# Shaping a nanobody interface against an autophagy-related protein

## The site and the starting interface

The site on this autophagy-related protein posed a problem of mixed chemistry. A helical stretch offered phenylalanine, alanine and cysteine for nonpolar packing, while a nearby loop was crowded with acidic side chains and an arginine. A binder had to cover the first surface and find polar partners for the second, where burying an unpaired charge would be costly.

Target sequence: MFSSKNESRYKREKSFADRCQESAGIIRKFKSHVPVIVDKDPKCTLPDIERQKFLVPSELSIGQFIYVVRKRINLQSAEAIFLFVNKKLPPPNSTMGALYEENRDEDGFMYCLYSSDNSFGSN

Starting nanobody (VHH) sequence: QVQLQESGGGLVQAGGSLRLSCAASGSISSFLRMGWYRQAPGKQRELVAVISRNRTGDADSVKGRFTISRDNAKNTVYLQMDSLRPEDTAVYYCNALERSPSRKQYWGQGTQVTVSS

Co-folded model of the target and the binder:
Amino acid sequence: MFSSKNESRYKREKSFADRCQESAGIIRKFKSHVPVIVDKDPKCTLPDIERQKFLVPSELSIGQFIYVVRKRINLQSAEAIFLFVNKKLPPPNSTMGALYEENRDEDGFMYCLYSSDNSFGSN
Amino acid sequence: QVQLQESGGGLVQAGGSLRLSCAASGSISSFLRMGWYRQAPGKQRELVAVISRNRTGDADSVKGRFTISRDNAKNTVYLQMDSLRPEDTAVYYCNALERSPSRKQYWGQGTQVTVSS
């Protein structure tokens, strides 16, 4: 019973146990970082992301992390990109560590979604 | 502060069964997830099974042989281990991960499981 279109690609490809193992290993080895999974909003035409898993410094702001995502997807400088956490657009100065503590999944990863539109869930 | 205490380990012949228990000194319903890990000599600690509010999972190395469960009223998590093999020999650790806003994990002291051929 899975909504395959709206579920993270990472969750479709890896079992709950595997995702728990991977996040636990990252948390154990890298005390100053947080494990993040980035997915594309299926409704947007931005480039796809192949390597979704990020090890992100806790003190990095989400505004700074957006530049990391832009590089990962090879996005041109003129194109807009918005990064959502749990369907909300966080303030740009929010740290990834603070967002992780508030928004981590039960598998230990924080899931983010990038889109070309700042109105998540528009119809 | 929550303490976790494992019990139920011991020596068992291959093909046998054991049930491990992990008793928590506080409510287990407040954790994001709990799990069992194991560590054999000279190897890294590996996840064996995990339980959250809504789901369970087990590692491929024990797929179908081990079952994790919990009893919230007793603040206890169990690992039923069936069809044991010598390669299951390890120290088994109980683990709990707190909900937000904490990153805190709790580990038990471990219980030895030895499977003889």

Residues are numbered sequentially along each chain, not by an antibody scheme. Nothing was measured, and all structures and outcomes came from computational prediction.

In the starting model, binder L47, V50, S52 and R55 lay along the target surface formed by F16, A17, C20 and Q21, with S52 also hydrogen bonding to target E106. In CDR1, binder L32 rested on target R104 and E106, and binder R33 reached target C20 and D107. CDR3 bonded to target E101 and R104 and, through binder R103, to the backbone of target K31 and H33.

Each trial modified the current lead, the best design up to that point, and was compared with it. All replacements refer to the binder.

## CDR2 and the flanking loops

Trial 1 combined R55→I and D58→Y in CDR2, and predicted affinity fell. Binder R55 had packed against target F16, although close to the like charge of target R19, and D58 had only grazed target A17. The variant could not be placed reliably on the target. Removing a repulsion might have been expected to help, so the original contacts did not explain the loss.

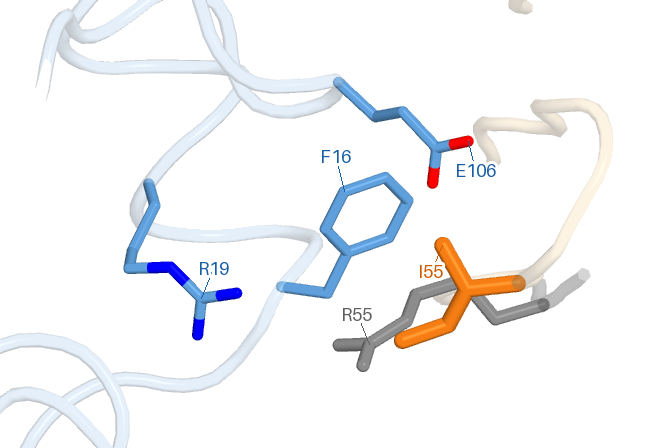
R55→I near target F16, R19 and E106, with the old side chain in gray, the new one in orange and target residues in blue. Each close-up shows one of several predicted models, with close polar atoms joined by dashes; the description keeps to bonds found in a majority of the models.

Trial 2 made the replacements L32→T, D58→N, R99→Q and S100→D, and scored far below the current lead. No dependable binding geometry emerged. Binder L32 had covered target R104 and E106, and S100 had hydrogen bonded to the backbone of target E101, whereas D58 and R99 had been marginal. A smaller residue at 32 and an acid beside the target's acidic residues were both plausible liabilities, but their effects could not be separated.

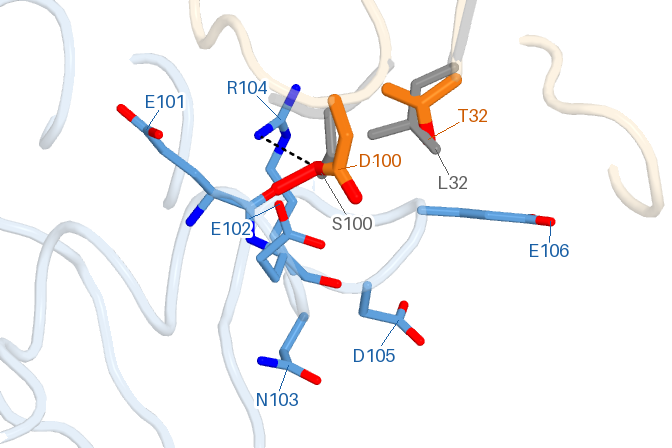
S100→D and L32→T beside the target stretch from E101 to E106.

In trial 3, N54→H left predicted affinity essentially unchanged. The CDR2 asparagine had made little contact with target E106, and histidine formed a hydrogen bond to it. An exposed bond of this kind competes with water, which may be why it brought no clear gain. The replacement was not kept.

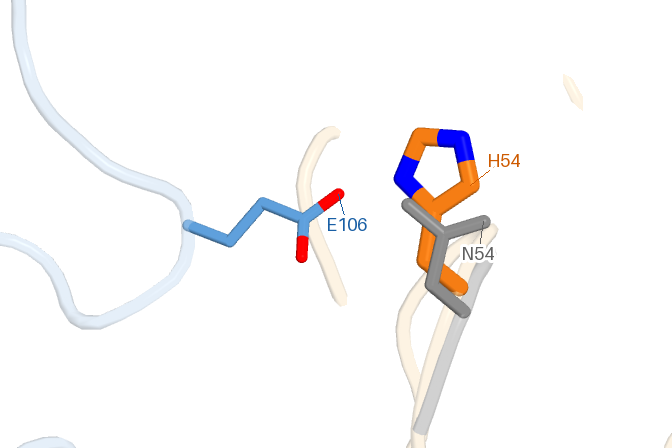
N54→H next to target E106.

Trial 4 paired R33→S with D58→M, and predicted affinity was lower. Binder R33 had packed on target C20 and bonded to the backbone of target D107, while D58 had contributed little. The new complex was too uncertain to interpret, though serine was probably too short to fill the space the arginine had occupied.

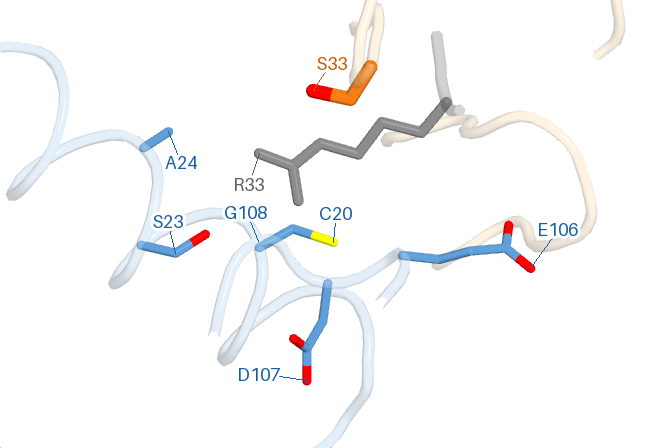
R33→S among target C20, A24, E106 and D107.

With R53→E in trial 5, the design scored about level with the current lead and was not adopted. Neither residue held a persistent contact with the target. Even a charge reversal made little difference at this CDR2 position, presumably because the side chain faced solvent.

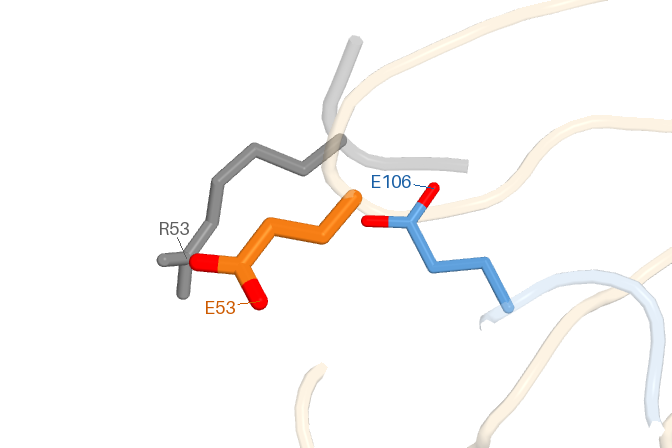
R53→E in the vicinity of target E106.

Trial 6 introduced V50→L, S52→P, S100→G and R103→N, and predicted affinity dropped sharply. All had been contact positions. Binder V50 had sat on target F16, A17 and C20, S52 and S100 had supplied hydrogen bonds, and R103 had combined backbone bonds with a salt bridge to target E101. Proline and glycine lack the serine hydroxyl, and asparagine has neither the reach nor the charge of arginine. The model found no convincing arrangement, and no single cause could be assigned.

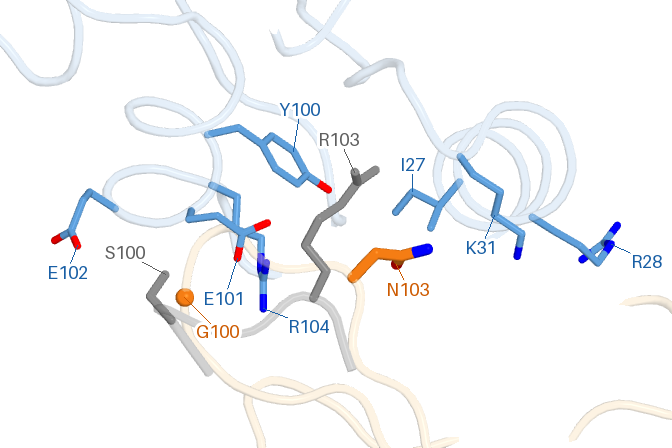
R103→N and S100→G near target I27, K31, E101 and R104, with the variant laid onto the earlier design's pose.

## The base of CDR3, CDR1 and the helical face

Trial 7 brought together T56→Q and L97→E, and predicted affinity rose. Binder position 56 brushed target F16 both before and after. At the base of CDR3, leucine had scarcely reached target R104, whereas glutamate formed a salt bridge with it. That charge pair was the likelier source of the gain, although it was not tested alone. Both replacements entered the current lead.

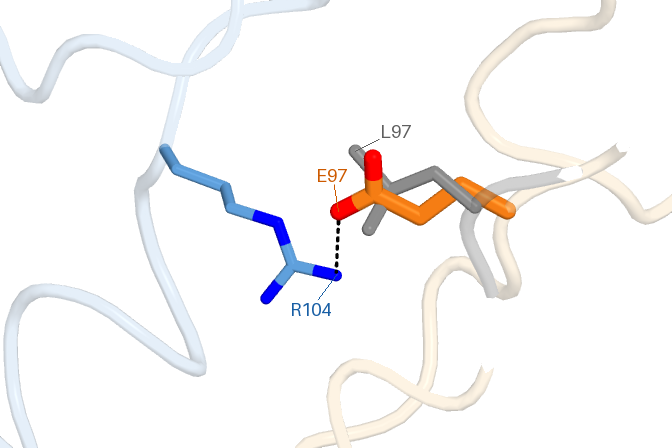
L97→E beside target R104.

Trial 8 tested R33→F alone, and the variant scored above the current lead. Arginine had packed on target C20 and bonded to the backbone of target E106 and D107. Phenylalanine gave up those bonds but packed against target C20, A24 and D107, suggesting that a broad nonpolar ring suited the space between helix and loop.

The surrounding interface shifted too. Target R28 gained hydrogen bonds from binder Y37 and N95 and a salt bridge from binder E97. Binder L32 lost its packing on target E106, S52 its packing on target F16, and E98 its backbone bond to target R104. F33 was carried forward.

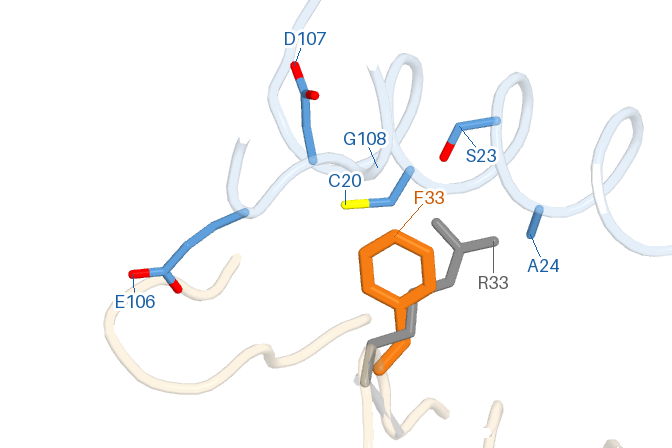
R33→F among target C20, A24, E106 and D107, with the old binder laid onto the new pose.

In trial 9, S52→M and G57→F gave a much lower predicted affinity. Binder S52 had packed against and hydrogen bonded to target E106, and G57 had lain at the edge of target F16 and A17. The variant had no well-defined position on the target. Two bulky side chains may have crowded CDR2, and methionine could not replace the serine's bond.

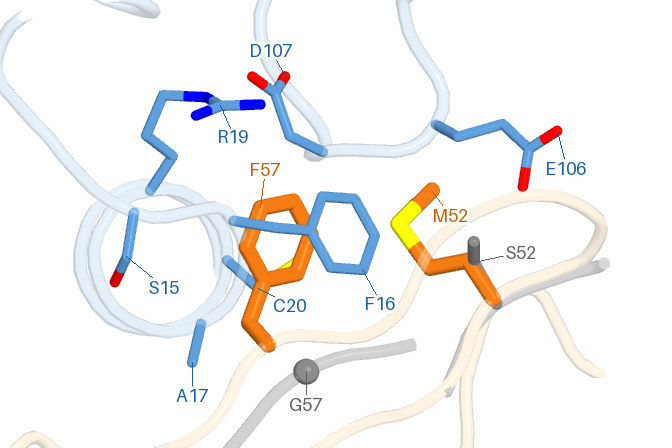
S52→M and G57→F near target F16, A17, C20 and E106, with the variant laid onto the earlier design's pose.

Trial 10 combined F33→M with G57→D and scored far below the current lead. Methionine kept the contact with target C20 but not those with A24 and D107. Aspartate packed on target F16 and A17 and bonded to the A17 backbone, and binder R103 gained packing on target Y100. However, binder Y37 and N95 lost their bonds to target R28, and binder R53 lost its backbone bond to target E106. The added contacts evidently did not compensate, perhaps because the ring was gone and an acid now lay against a nonpolar patch.

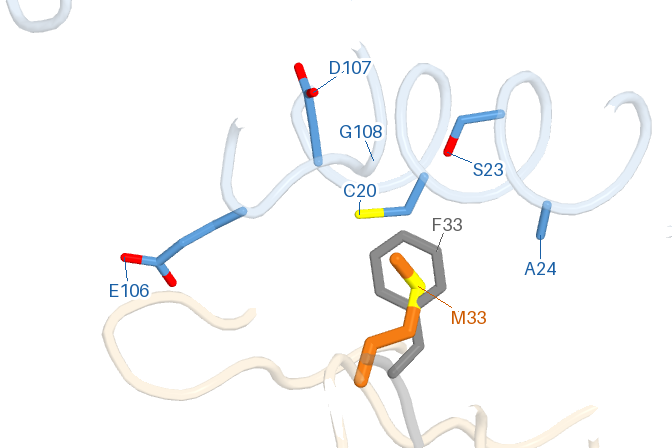
F33→M among target C20, A24, E106 and D107.

The single replacement L32→P in trial 11 was expected to hurt binding severely. In the current lead, this leucine only lightly touched target I27 and R104, yet the proline variant could not be docked with confidence. Lost contacts hardly accounted for so large an effect. Proline restricts the backbone and removes an amide hydrogen, so it may have distorted CDR1 right next to F33.

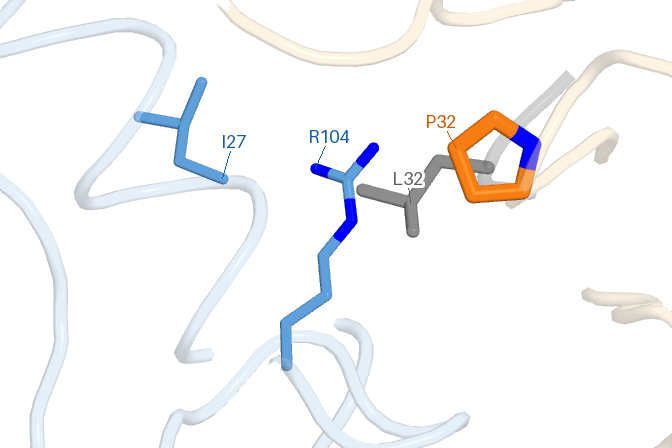
L32→P near target I27 and R104.

## CDR2 and the tip of CDR3

Trial 12 comprised L32→D, V50→I, S52→F and N54→S, and predicted affinity fell steeply. Binder L32 had been peripheral, but V50 had covered target F16, A17 and C20, and both S52 and N54 had hydrogen bonded to target E106. No reliable complex was obtained. Larger residues at 50 and 52 may have overfilled a close fit, while the other replacements put an acid near the acidic loop and shortened a partner of E106.

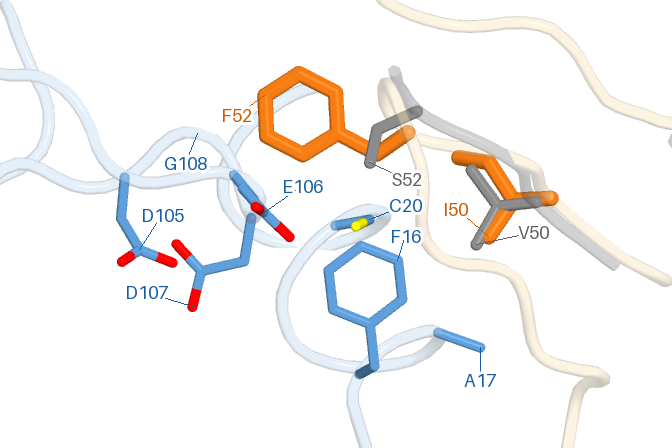
S52→F and V50→I near target F16, A17, C20 and E106.

For trial 13, the replacements were N54→H, R55→L, E97→V and P101→N, and predicted affinity was higher. Histidine preserved the asparagine's packing and bonds with target E106. Leucine kept the packing on target F16 and removed the positive charge near target R19, at the cost of a backbone bond to E106. Valine gave up the salt bridge to target R28 and just grazed target A24. Binder N101 packed on target E101 and made a backbone bond to it, where proline had made little contact.

Elsewhere, binder L47 and R99 gained backbone bonds to target Q21 and R104, respectively, and S52 again packed on target F16. Binder Y37 and N95 lost their bonds to target R28, as did R103 to the backbone of target F30. Relief of repulsion and closer CDR3 contact were plausible contributors, but neither was isolated, and isoleucine at 55 had been part of a loss in trial 1. All four replacements were retained.

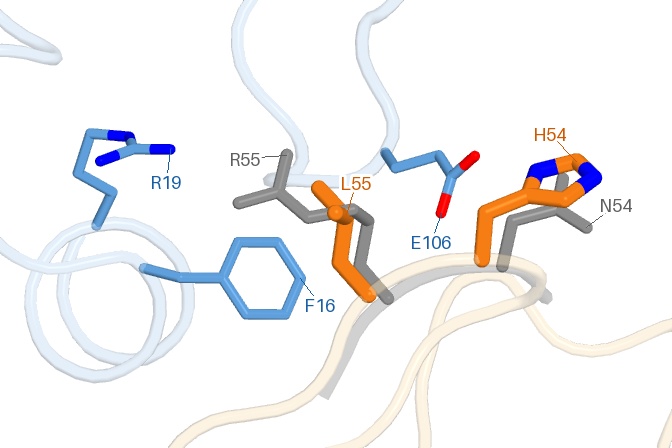
R55→L and N54→H near target F16, R19 and E106.

Trial 14 applied S52→A, H54→Y, G57→N and R99→S, and the result scored far below the current lead. Binder S52 and H54 had both bonded to target E106, G57 had bordered target F16 and A17, and R99 had made a backbone bond to target R104. The variant's placement was uncertain. Since alanine is small, crowding at 52 could not be the general explanation, and loss of the hydroxyl was a more consistent suspect.

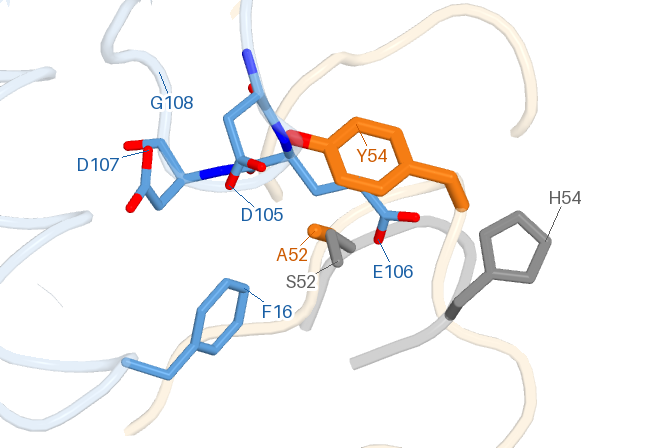
H54→Y and S52→A near target F16 and E106, with the variant laid onto the earlier design's pose.

In trial 15, F33→V, S52→N, A59→S and R103→I lowered predicted affinity greatly. Binder A59 had only skimmed target A17, but F33 had spanned target C20, A24 and D107, S52 had engaged target F16 and E106, and R103 had packed on target I27 and bonded to the backbone of target H33. No trustworthy structure resulted. Valine offers less surface than phenylalanine, asparagine differs from serine in reach, and isoleucine has no side-chain donor, so several losses may have added up.

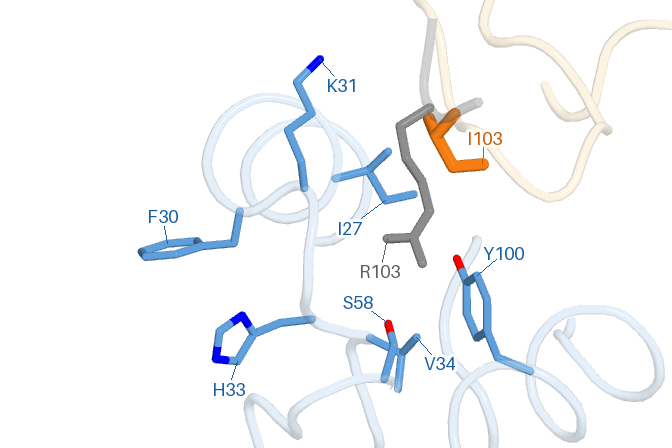
R103→I near target I27, F30, K31 and H33, with the variant laid onto the earlier design's pose.

Trial 16 joined Q56→I with D58→Y, and predicted affinity rose. These CDR2 positions remained at the margin of target F16 and A17, respectively, so direct contacts did not explain the gain. Elsewhere, binder L32 regained packing on target E106, and R103 added bonds to the backbone of target I27 and F30. Binder D60 no longer sat close to the like charge of target D18, and N101 stopped packing on target E101. The binder may have settled slightly differently. D58→Y had also appeared in the lower-scoring trial 1, suggesting that its effect depended on the accompanying residues. Both replacements passed into the current lead.

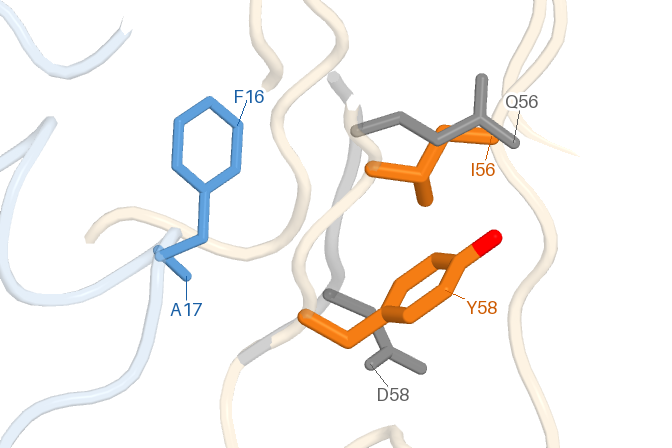
Q56→I and D58→Y near target F16 and A17.

Trial 17 made the replacements S52→N, L55→E, G57→S and R103→S, and predicted affinity was far lower. Binder S52 had bonded to target E106, L55 had packed on target F16, and G57 had lain just beside that ring. R103 had rested on target I27 and K31 while bonding to the backbone of I27, F30, K31 and H33. The complex could not be modelled with confidence. Serine probably could not span that backbone site, and glutamate was a poor chemical match for F16.

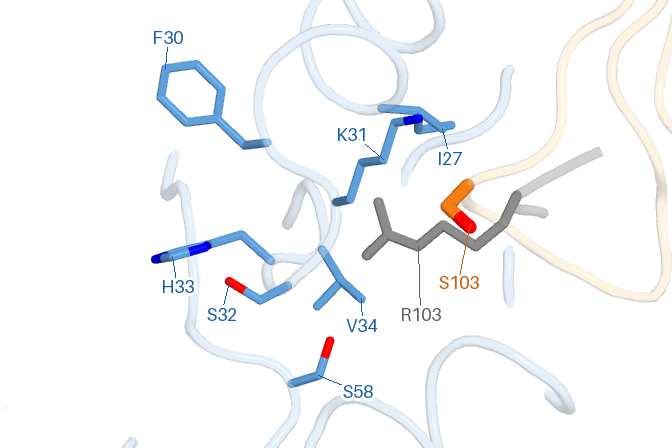
R103→S near target I27, F30, K31 and H33.

## The resulting design

The best design overall came from trial 16. It had a confidently modelled interface and a far higher predicted affinity than the start, from which it differed by R33→F, N54→H, R55→L, T56→I, D58→Y, L97→V and P101→N.

Final sequence: QVQLQESGGGLVQAGGSLRLSCAASGSISSFLFMGWYRQAPGKQRELVAVISRHLIGYADSVKGRFTISRDNAKNTVYLQMDSLRPEDTAVYYCNAVERSNSRKQYWGQGTQVTVSS

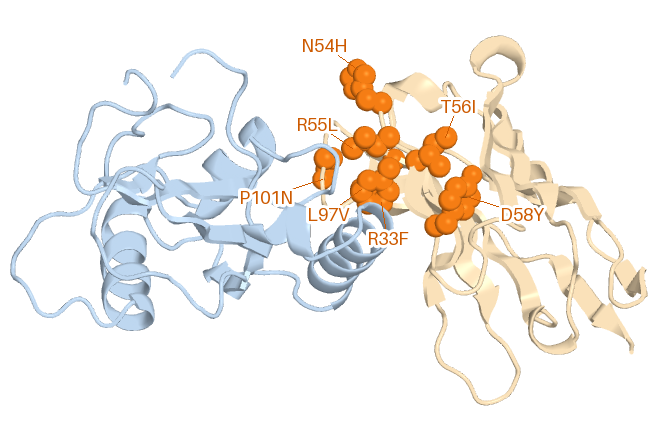
The whole final complex, with the target in pale blue, the binder in pale orange and the side chains that differ from the start as orange spheres.

## What this target wants from a binder

On the helical face, the predictions favored nonpolar coverage. The clearest case was phenylalanine at binder position 33, against target C20, A24 and D107, the only gain traced to a single replacement. Binder L47, V50 and L55 covered target F16, A17, C20 and Q21, and binder Q105 and W107 lay against target R28. A salt bridge from binder position 97 proved dispensable.

At the loops, the predictions favored well-placed hydrogen bonding. Target E106 was met by a small hydroxyl at binder 52 and by histidine or asparagine at 54, while the CDR3 backbone bonded to target E101 and R104. The long arginine at binder 103 supplied donors to the backbone of target I27, F30, K31 and H33.

The predictions argued against proline at binder 32 and against exchanging the ring at 33 for a smaller or more flexible side chain. Every variant that altered binder L32, V50, S52, G57, S100 or R103 scored far lower. Apart from L32→P, those replacements were always made in combination, so they marked positions to treat cautiously rather than individual requirements.